# Side-chain replacements in a minibinder against a Brevibacillus pectate lyase

The binder covered a surface of the Brevibacillus pectate lyase formed mostly by β-strands. Two phenylalanines and a tyrosine lay there among serines, together with a histidine and several acidic side chains. All structures and binding outcomes described here were computed predictions, with no experimental measurement behind them.

Target sequence: MKSISKLAVLSATLSITLLTANASANSISGTGEDYEIVAKGSSVHVKGNSGFVSAFTEGEGSDLNRVRVESIIYVNGQKQSPTLVGSGTSYASVDYDANPTRLTSLRISSTHFAYNKVNEYKRSTSSDQWP

Starting binder, 94 residues: MSLADRIAARGFDAREAPDIPDSSHAVVDLPDGLTRIHVRAVQGRAVVEVRSKDERIEPFQIIRPFDGDVDRLVDALRALERDPTEAAVRRFAQ

In the starting model, the binder laid its own strands across target F52, F56 and Y91, and its arginines formed salt bridges with target E60, D95 and D97. Each trial introduced one or more replacements into the baseline, meaning the best design up to that point, and was compared with it.

## Contacts with the acidic and aromatic residues

Trial 1 combined D to L at position 19, R to K at position 40 and R to H at position 51. Binder D19, in a loop, had contacted target T89 and S90. R40, on strand 2, had paired with target D95 and hydrogen-bonded to S54 and Y91, while R51, on strand 3, had paired with target E60 and rested against V38 and A39. For this variant, predicted binding deteriorated sharply. No reliable bound arrangement emerged. Disturbing both salt bridges was a plausible cause, although the replacements could not be assessed separately.

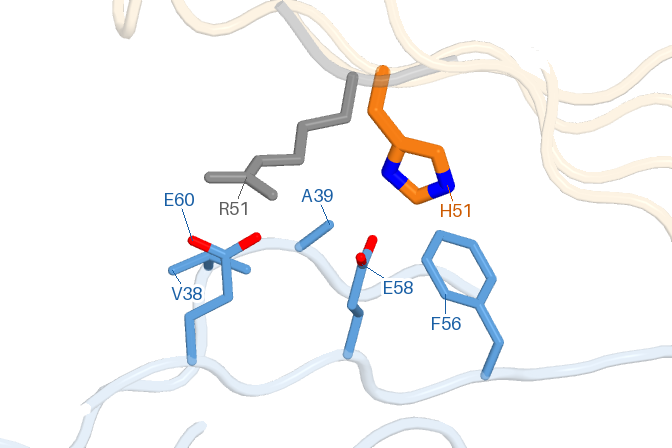
R to H at position 51 near target V38, A39 and E60, with the old side chain in gray, the new one in orange and target residues in blue. These views use one predicted model apiece and draw its polar contacts as dashes; the discussion ignores those that don't recur across predictions.

Trial 2 made D to N at position 19, E to F at position 49 and R to E at position 51. Binder E49, on strand 3, had touched target F56 and hydrogen-bonded to Y91; D19 and R51 had the contacts just described. The effect on this binder was a much lower predicted affinity. The complex again could not be modelled with confidence. A glutamate at position 51 may have been repelled by target E60.

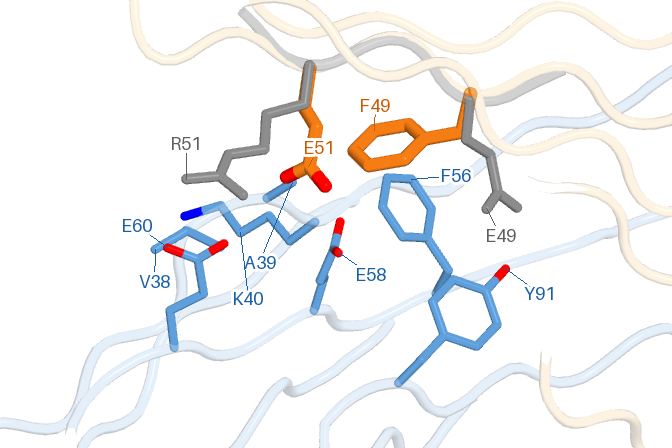
E to F at position 49 and R to E at position 51, laid onto the earlier pose near target F56, E60 and Y91.

Trial 3 introduced V to S at position 42, E to D at position 49 and I to Q at position 63. Binder V42, on strand 2, had lain against target F52 and D95, E49 against target F56 and Y91, and I63, on strand 4, against target S43, H45 and F52. With these in place, modelled binding was weaker than for the baseline. The binder sat differently, with D49 hydrogen-bonded to target S93 and Q63 to target S90. Making two nonpolar neighbors of target F52 polar may have loosened the original arrangement.

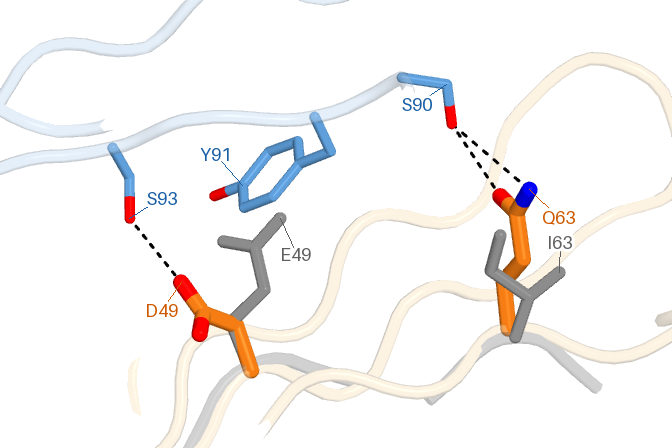
E to D at position 49 and I to Q at position 63 near target S90, Y91 and S93, with the old binder laid onto the new pose.

Trial 4 made a single replacement on strand 3, R to Y at position 45. The arginine had touched target F52, hydrogen-bonded to S50 and paired with D97. Here the replacement raised predicted binding, and the variant became the baseline. Binder Y45 rested against target H45 and F52, and binder I63 gained a backbone hydrogen bond to that histidine. Contact among the rings apparently outweighed the lost polar interactions.

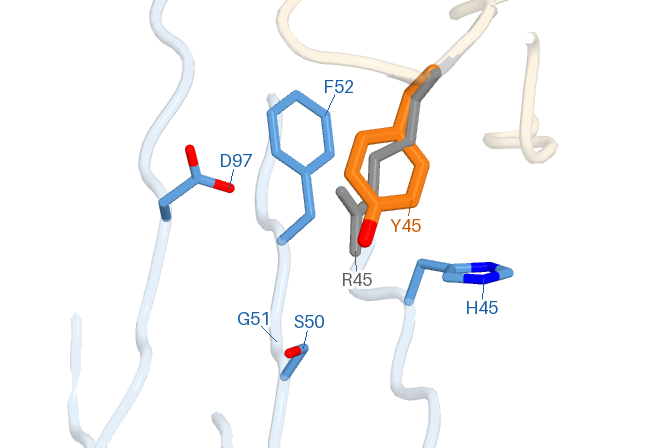
R to Y at position 45, with target H45, S50, F52 and D97.

Trial 5 combined R to M at position 36, R to Q at position 40 and I to V at position 63. Binder R36, on strand 2, had grazed target E58, R40 had paired with target D95, and I63 had covered target S43, V44, H45 and F52. In this binder, the set greatly reduced expected binding. No dependable placement was obtained, so loss of the salt bridge and of nonpolar bulk remained only possible explanations.

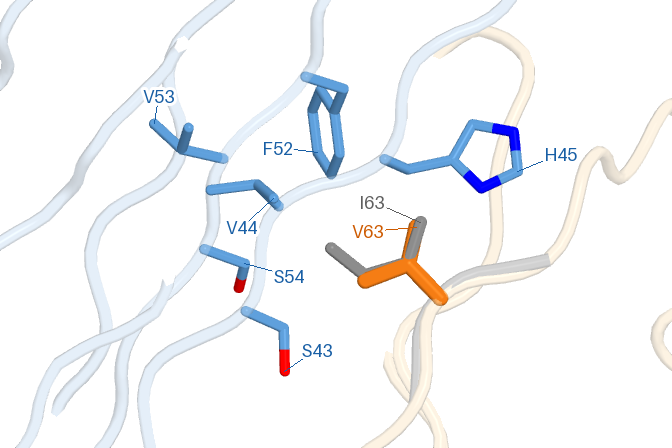
I to V at position 63, laid onto the earlier pose near target S43, H45 and F52.

## The region around target F56 and the binder's periphery

Trial 6 made S to P at position 23, E to S at position 49 and E to K at position 55. Binder E49 had contacted target F56 and Y91, whereas the other two sat in loops without persistent partners. For this variant, predicted binding improved, and all three replacements were carried forward. Binder S49 still touched target F56, R40 gained a hydrogen bond to target S93, and Q61 exchanged a bond to the backbone of target S43 for one to that of S54. A small, neutral residue may have fitted this acidic surface better, but the loop changes could also have contributed.

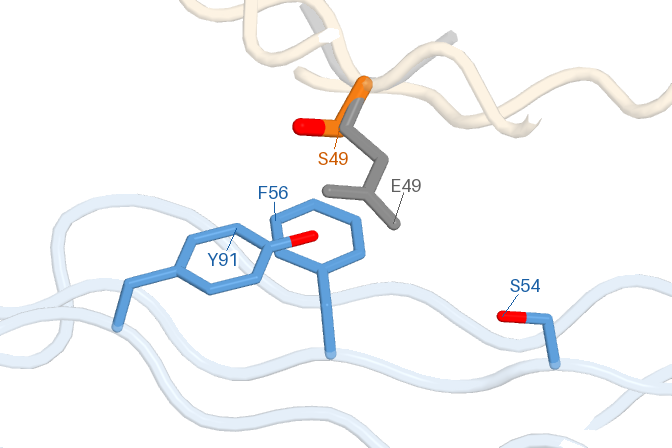
E to S at position 49, with target S54, F56 and Y91.

Trial 7 introduced Y to R at position 45, S to Y at position 49 and I to L at position 62. Binder Y45 had met target H45 and F52, S49 had met target F56, and I62, on strand 4, had brushed target S43. The result was a large drop in computed affinity. R45 recovered its original contacts, and Y49 reached target A39, F56, E58 and Y91, but binder V47, P59 and Q61 lost interactions. Undoing the earlier gain at position 45 probably hurt, and the new tyrosine may have displaced its neighbors.

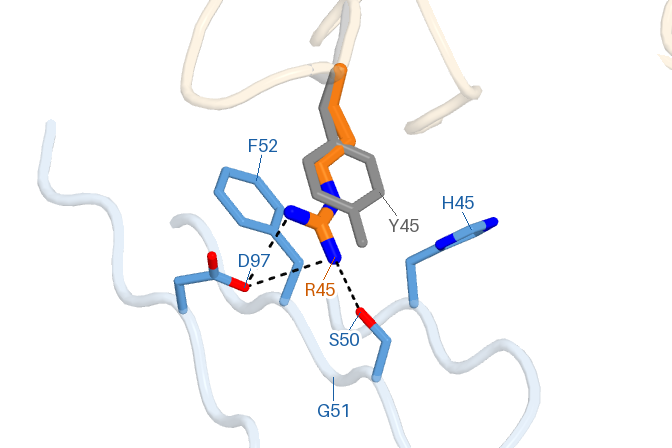
Y to R at position 45, with target H45, S50, F52 and D97.

Trial 8 combined V to A at position 48 on strand 3, D to N at position 69 in a loop and R to M at position 91 in helix 3. None had consistently touched the target. With these in place, predicted binding was about the same as for the baseline, which was retained. The new residues also made no lasting contacts, and the loss of packing between binder I20 and target Y91, and between binder V47 and target S54, seemed tolerable.

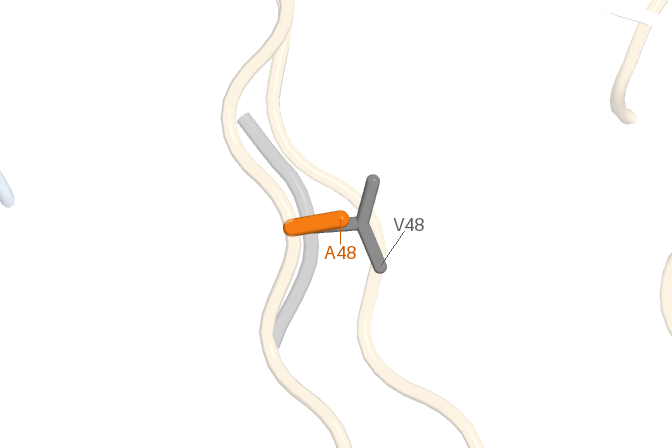
V to A at position 48, with no target residue near enough to draw.

Trial 9 made H to N at position 38, S to Y at position 49 and I to A at position 62. Binder H38, on strand 2, had hydrogen-bonded to target E58 and leaned on Y91; S49 and I62 had adjoined target F56 and S43, respectively. Here the replacements lowered modelled binding substantially. N38 disengaged, Y49 bonded to target E58, and binder R51 and P59 came away from target A39. The results again suggested crowding by tyrosine, compounded by loss of the histidine's contacts.

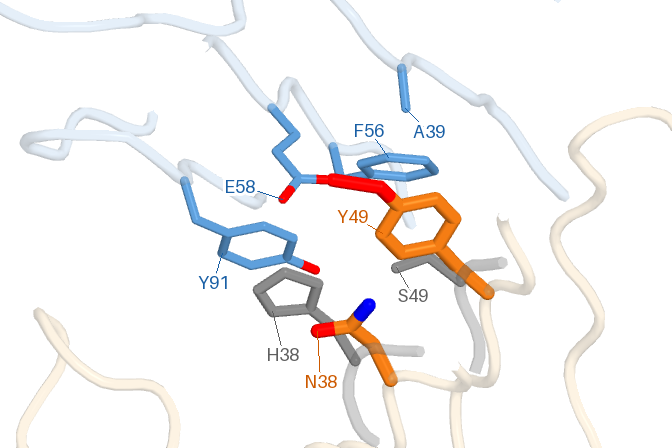
S to Y at position 49 and H to N at position 38, with target A39, F56, E58 and Y91.

Trial 10 introduced P to A at position 18 in a loop, R to M at position 64 on strand 4 and E to A at position 86 in helix 3. None had a regular target partner. In this binder, the set boosted predicted binding and entered the baseline. The new residues stayed off the interface, yet binder I63 reached target S54 and binder A93 formed a backbone hydrogen bond to target H45, while R40 lost its bond to target Y91. An indirect adjustment of the fold was possible, but the contacts did not reveal which replacement mattered.

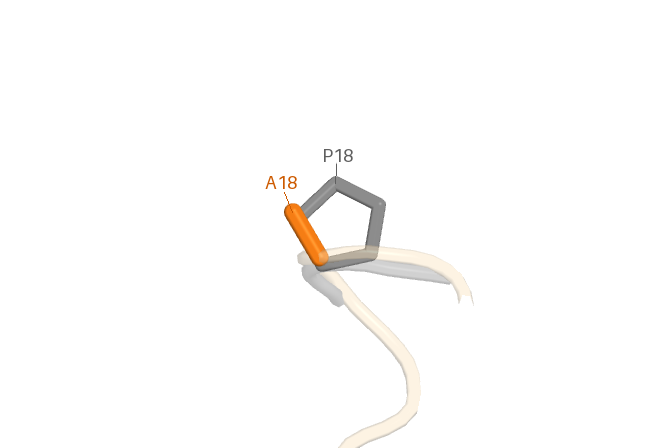
P to A at position 18, with no target residue within drawing range.

Trial 11 changed A to Q at position 93 in helix 3, where the backbone had bonded to target H45. For this variant, binding probably persisted about unchanged according to the prediction, and alanine was kept. The hydrogen bond survived, consistent with its needing no particular side chain, although binder I63 lost touch with target S54.

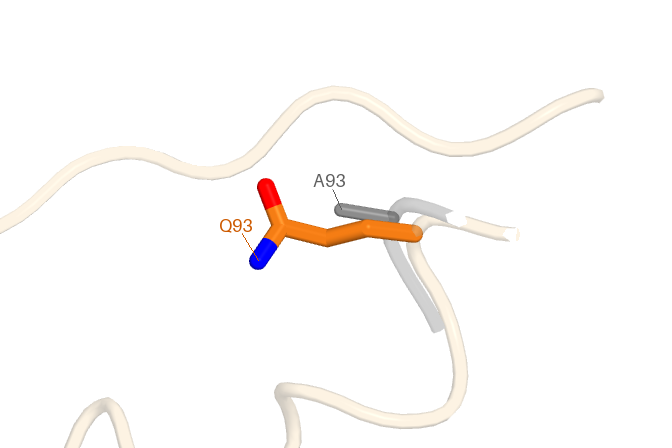
A to Q at position 93, with no target residue close enough to show.

## The binder's strands and adjoining loops

Trial 12 combined V to W at position 47, S to L at position 49 and I to H at position 62. Binder V47, on strand 3, had lain against target F52 and S54. S49 had touched target F56 and by now also hydrogen-bonded to Y91, and I62 had skimmed target S43. The effect was a much lower expected affinity. W47 additionally reached target S43 and L49 kept only F56, but the binder shifted, and its Q61 lost backbone-mediated bonds to target S43 and S54. The larger side chains may have pushed the strands out of alignment.

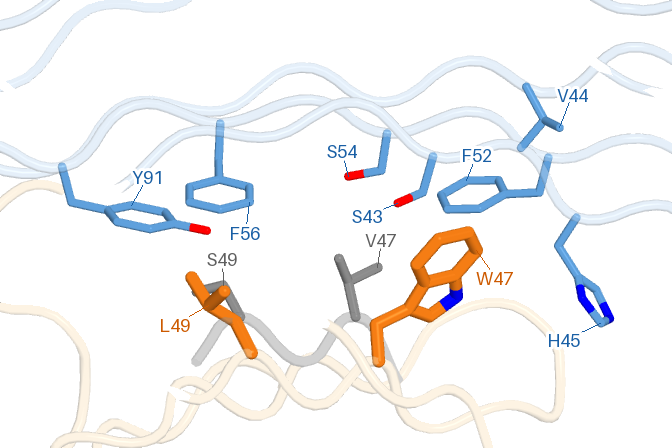
V to W at position 47 and S to L at position 49, with target S43, F52, S54 and F56.

Trial 13 made H to F at position 38, Y to L at position 45 and K to Y at position 55. Binder H38 had engaged target E58 and Y91, Y45 had engaged target H45 and F52, and K55 had grazed target E36. With these in place, computed binding was far weaker than for the baseline. F38 kept both neighbors but could not hydrogen-bond, L45 touched only target F52, and Y55 had no lasting partner. Binder R40 and V42 also lost contacts. Nonpolar bulk was seemingly a poor substitute for the polar rings.

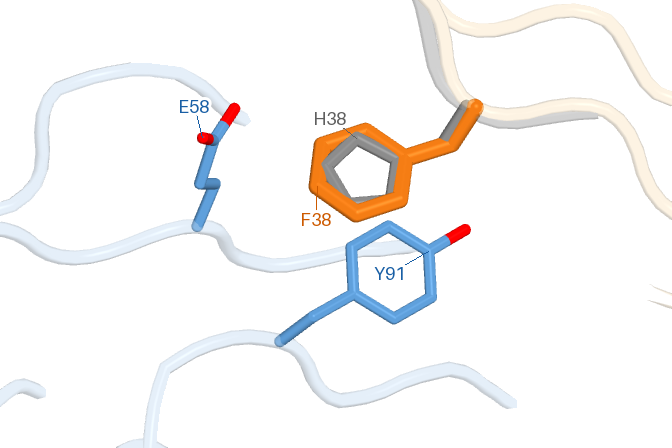
H to F at position 38, with target E58 and Y91.

Trial 14 introduced H to W at position 25, Q to Y at position 43 and Q to W at position 61. Binder H25, on strand 1, had rested on target Y91, and loop residue Q43 had brushed target F52 and D97. Q61, on strand 4, had hydrogen-bonded to target S43 and S54 and touched F56. Here the replacements lowered predicted binding sharply. W25 stayed on target Y91, while Y43 and W61 spread over more of the surface, but the glutamine's hydrogen bonds at position 61 vanished. Broader packing apparently did not compensate.

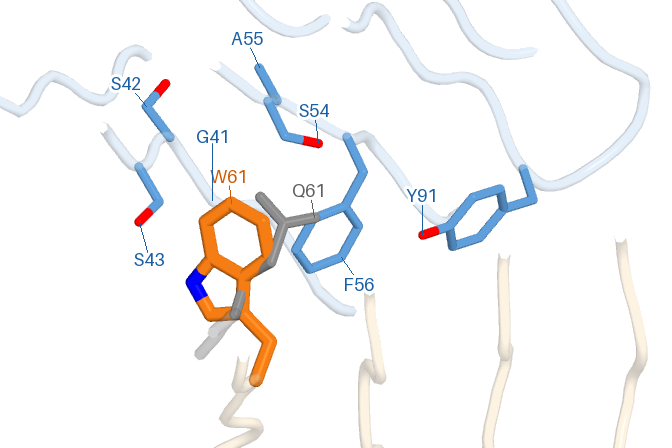
Q to W at position 61, with target G41, S42, S43, S54 and F56.

Trial 15 combined H to I at position 38, R to Q at position 40 and R to W at position 51. The old residues had bonded to target E58, D95 and E60, respectively. In this binder, the set greatly reduced modelled binding. I38 and Q40 still met target Y91, and W51 lay against target V38, A39 and E60, but the bonds to the acidic side chains were gone. Loss of charge complementarity was the likely cause.

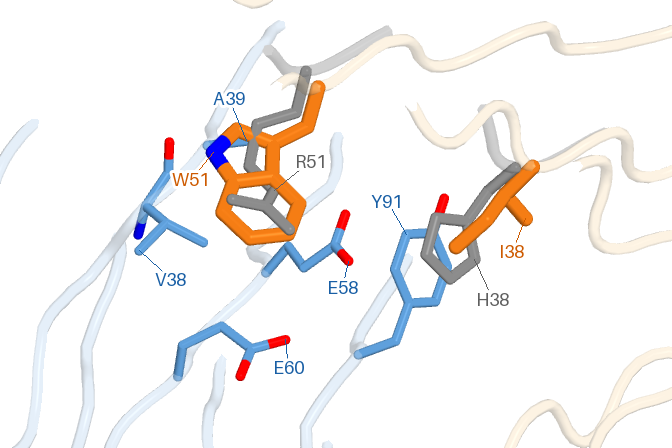
R to W at position 51 and H to I at position 38, with target V38, E58, E60 and Y91.

Trial 16 made S to Y at position 49, K to D at position 55 and Q to K at position 61. Binder S49 had contacted target F56 and Y91, K55 had lain near target E36, and Q61 had bonded to target S43 and S54. For this variant, expected binding deteriorated severely. The binder could not be placed reliably, leaving crowding at position 49 and disrupted bonding at position 61 as conjectures.

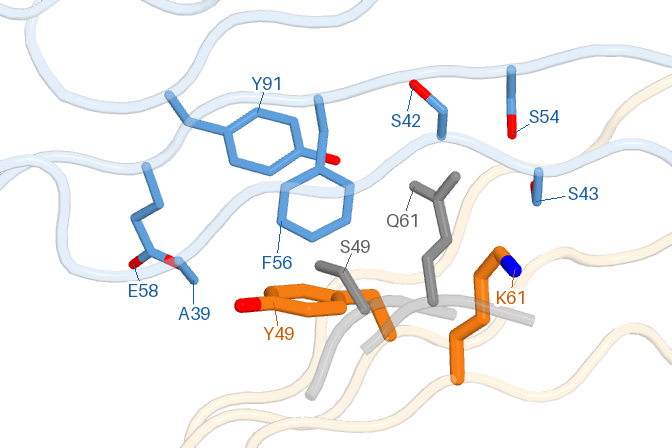
Q to K at position 61 and S to Y at position 49, with target S43, S54, F56 and Y91.

Trial 17 changed D to N at position 13, a loop site without sustained target contact. The replacement left predicted affinity essentially unchanged and was not adopted. The asparagine likewise found no partner, suggesting that this charge mattered little.

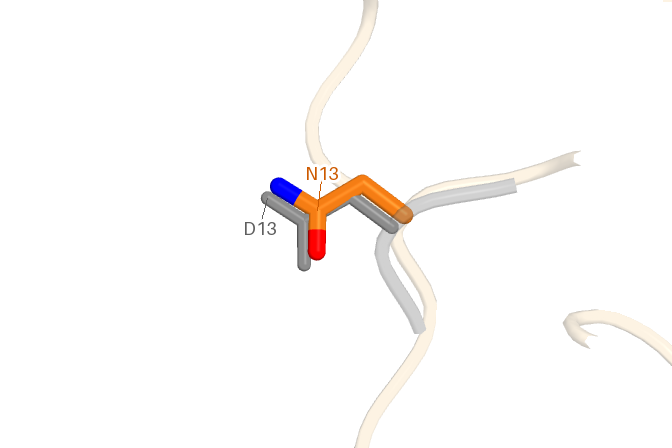
D to N at position 13, with no target residue near enough to draw.

Trial 18 changed E to P at position 58 of the binder, a loop residue that had not regularly touched the target. With proline in place, computed binding was about the same as for the baseline, which was kept. Proline also stayed off the interface, and the loop presumably tolerated its rigidity.

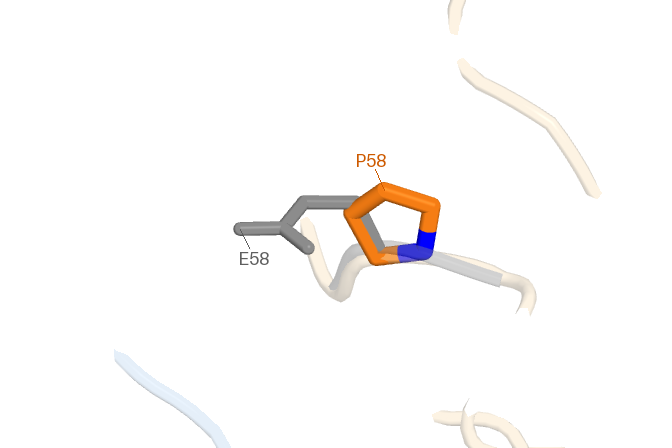
E to P at binder position 58, with no target residue within drawing range.

## The interface as a whole

The best design was that of trial 10, with predicted binding far stronger than at the start and a confidently modelled interface. It carried P to A at position 18, S to P at position 23, R to Y at position 45, E to S at position 49, E to K at position 55, R to M at position 64 and E to A at position 86.

Final binder: MSLADRIAARGFDAREAADIPDPSHAVVDLPDGLTRIHVRAVQGYAVVSVRSKDKRIEPFQIIMPFDGDVDRLVDALRALERDPTAAAVRRFAQ

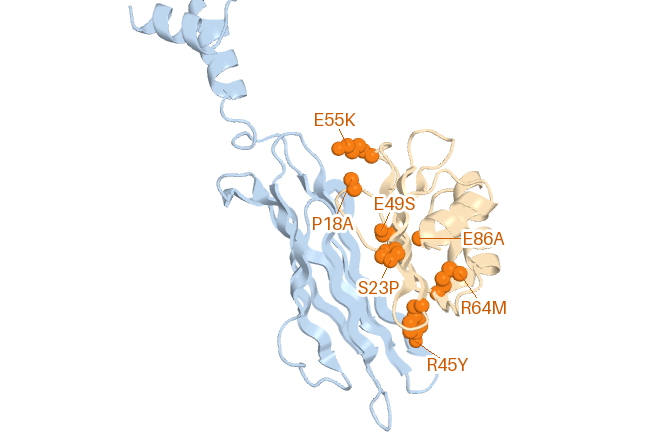
The whole final complex, with the target in pale blue, the binder in pale orange and side chains that differ from the start as orange spheres.

The predictions favored a binder with tyrosine at position 45 against target H45 and F52, the only gain traced to a single replacement, supported by aliphatic side chains at positions 42, 47 and 63. They favored arginines at positions 40 and 51 opposite target D95 and E60, a histidine at position 38 to bond with target E58, and a glutamine at position 61 to bond with target S43 and S54. A small, neutral serine at position 49 suited the space beside target F56 and Y91, while binder D19, I20 and H25 covered target T89 to Y91.

The predictions disfavored bulky residues at positions 47, 49 and 61, polar residues at positions 42 and 63, and removal of the partners of target E58, E60 and D95, although each of these lessons came from combined replacements. Added contact area was not favored when it came at the expense of existing hydrogen bonds.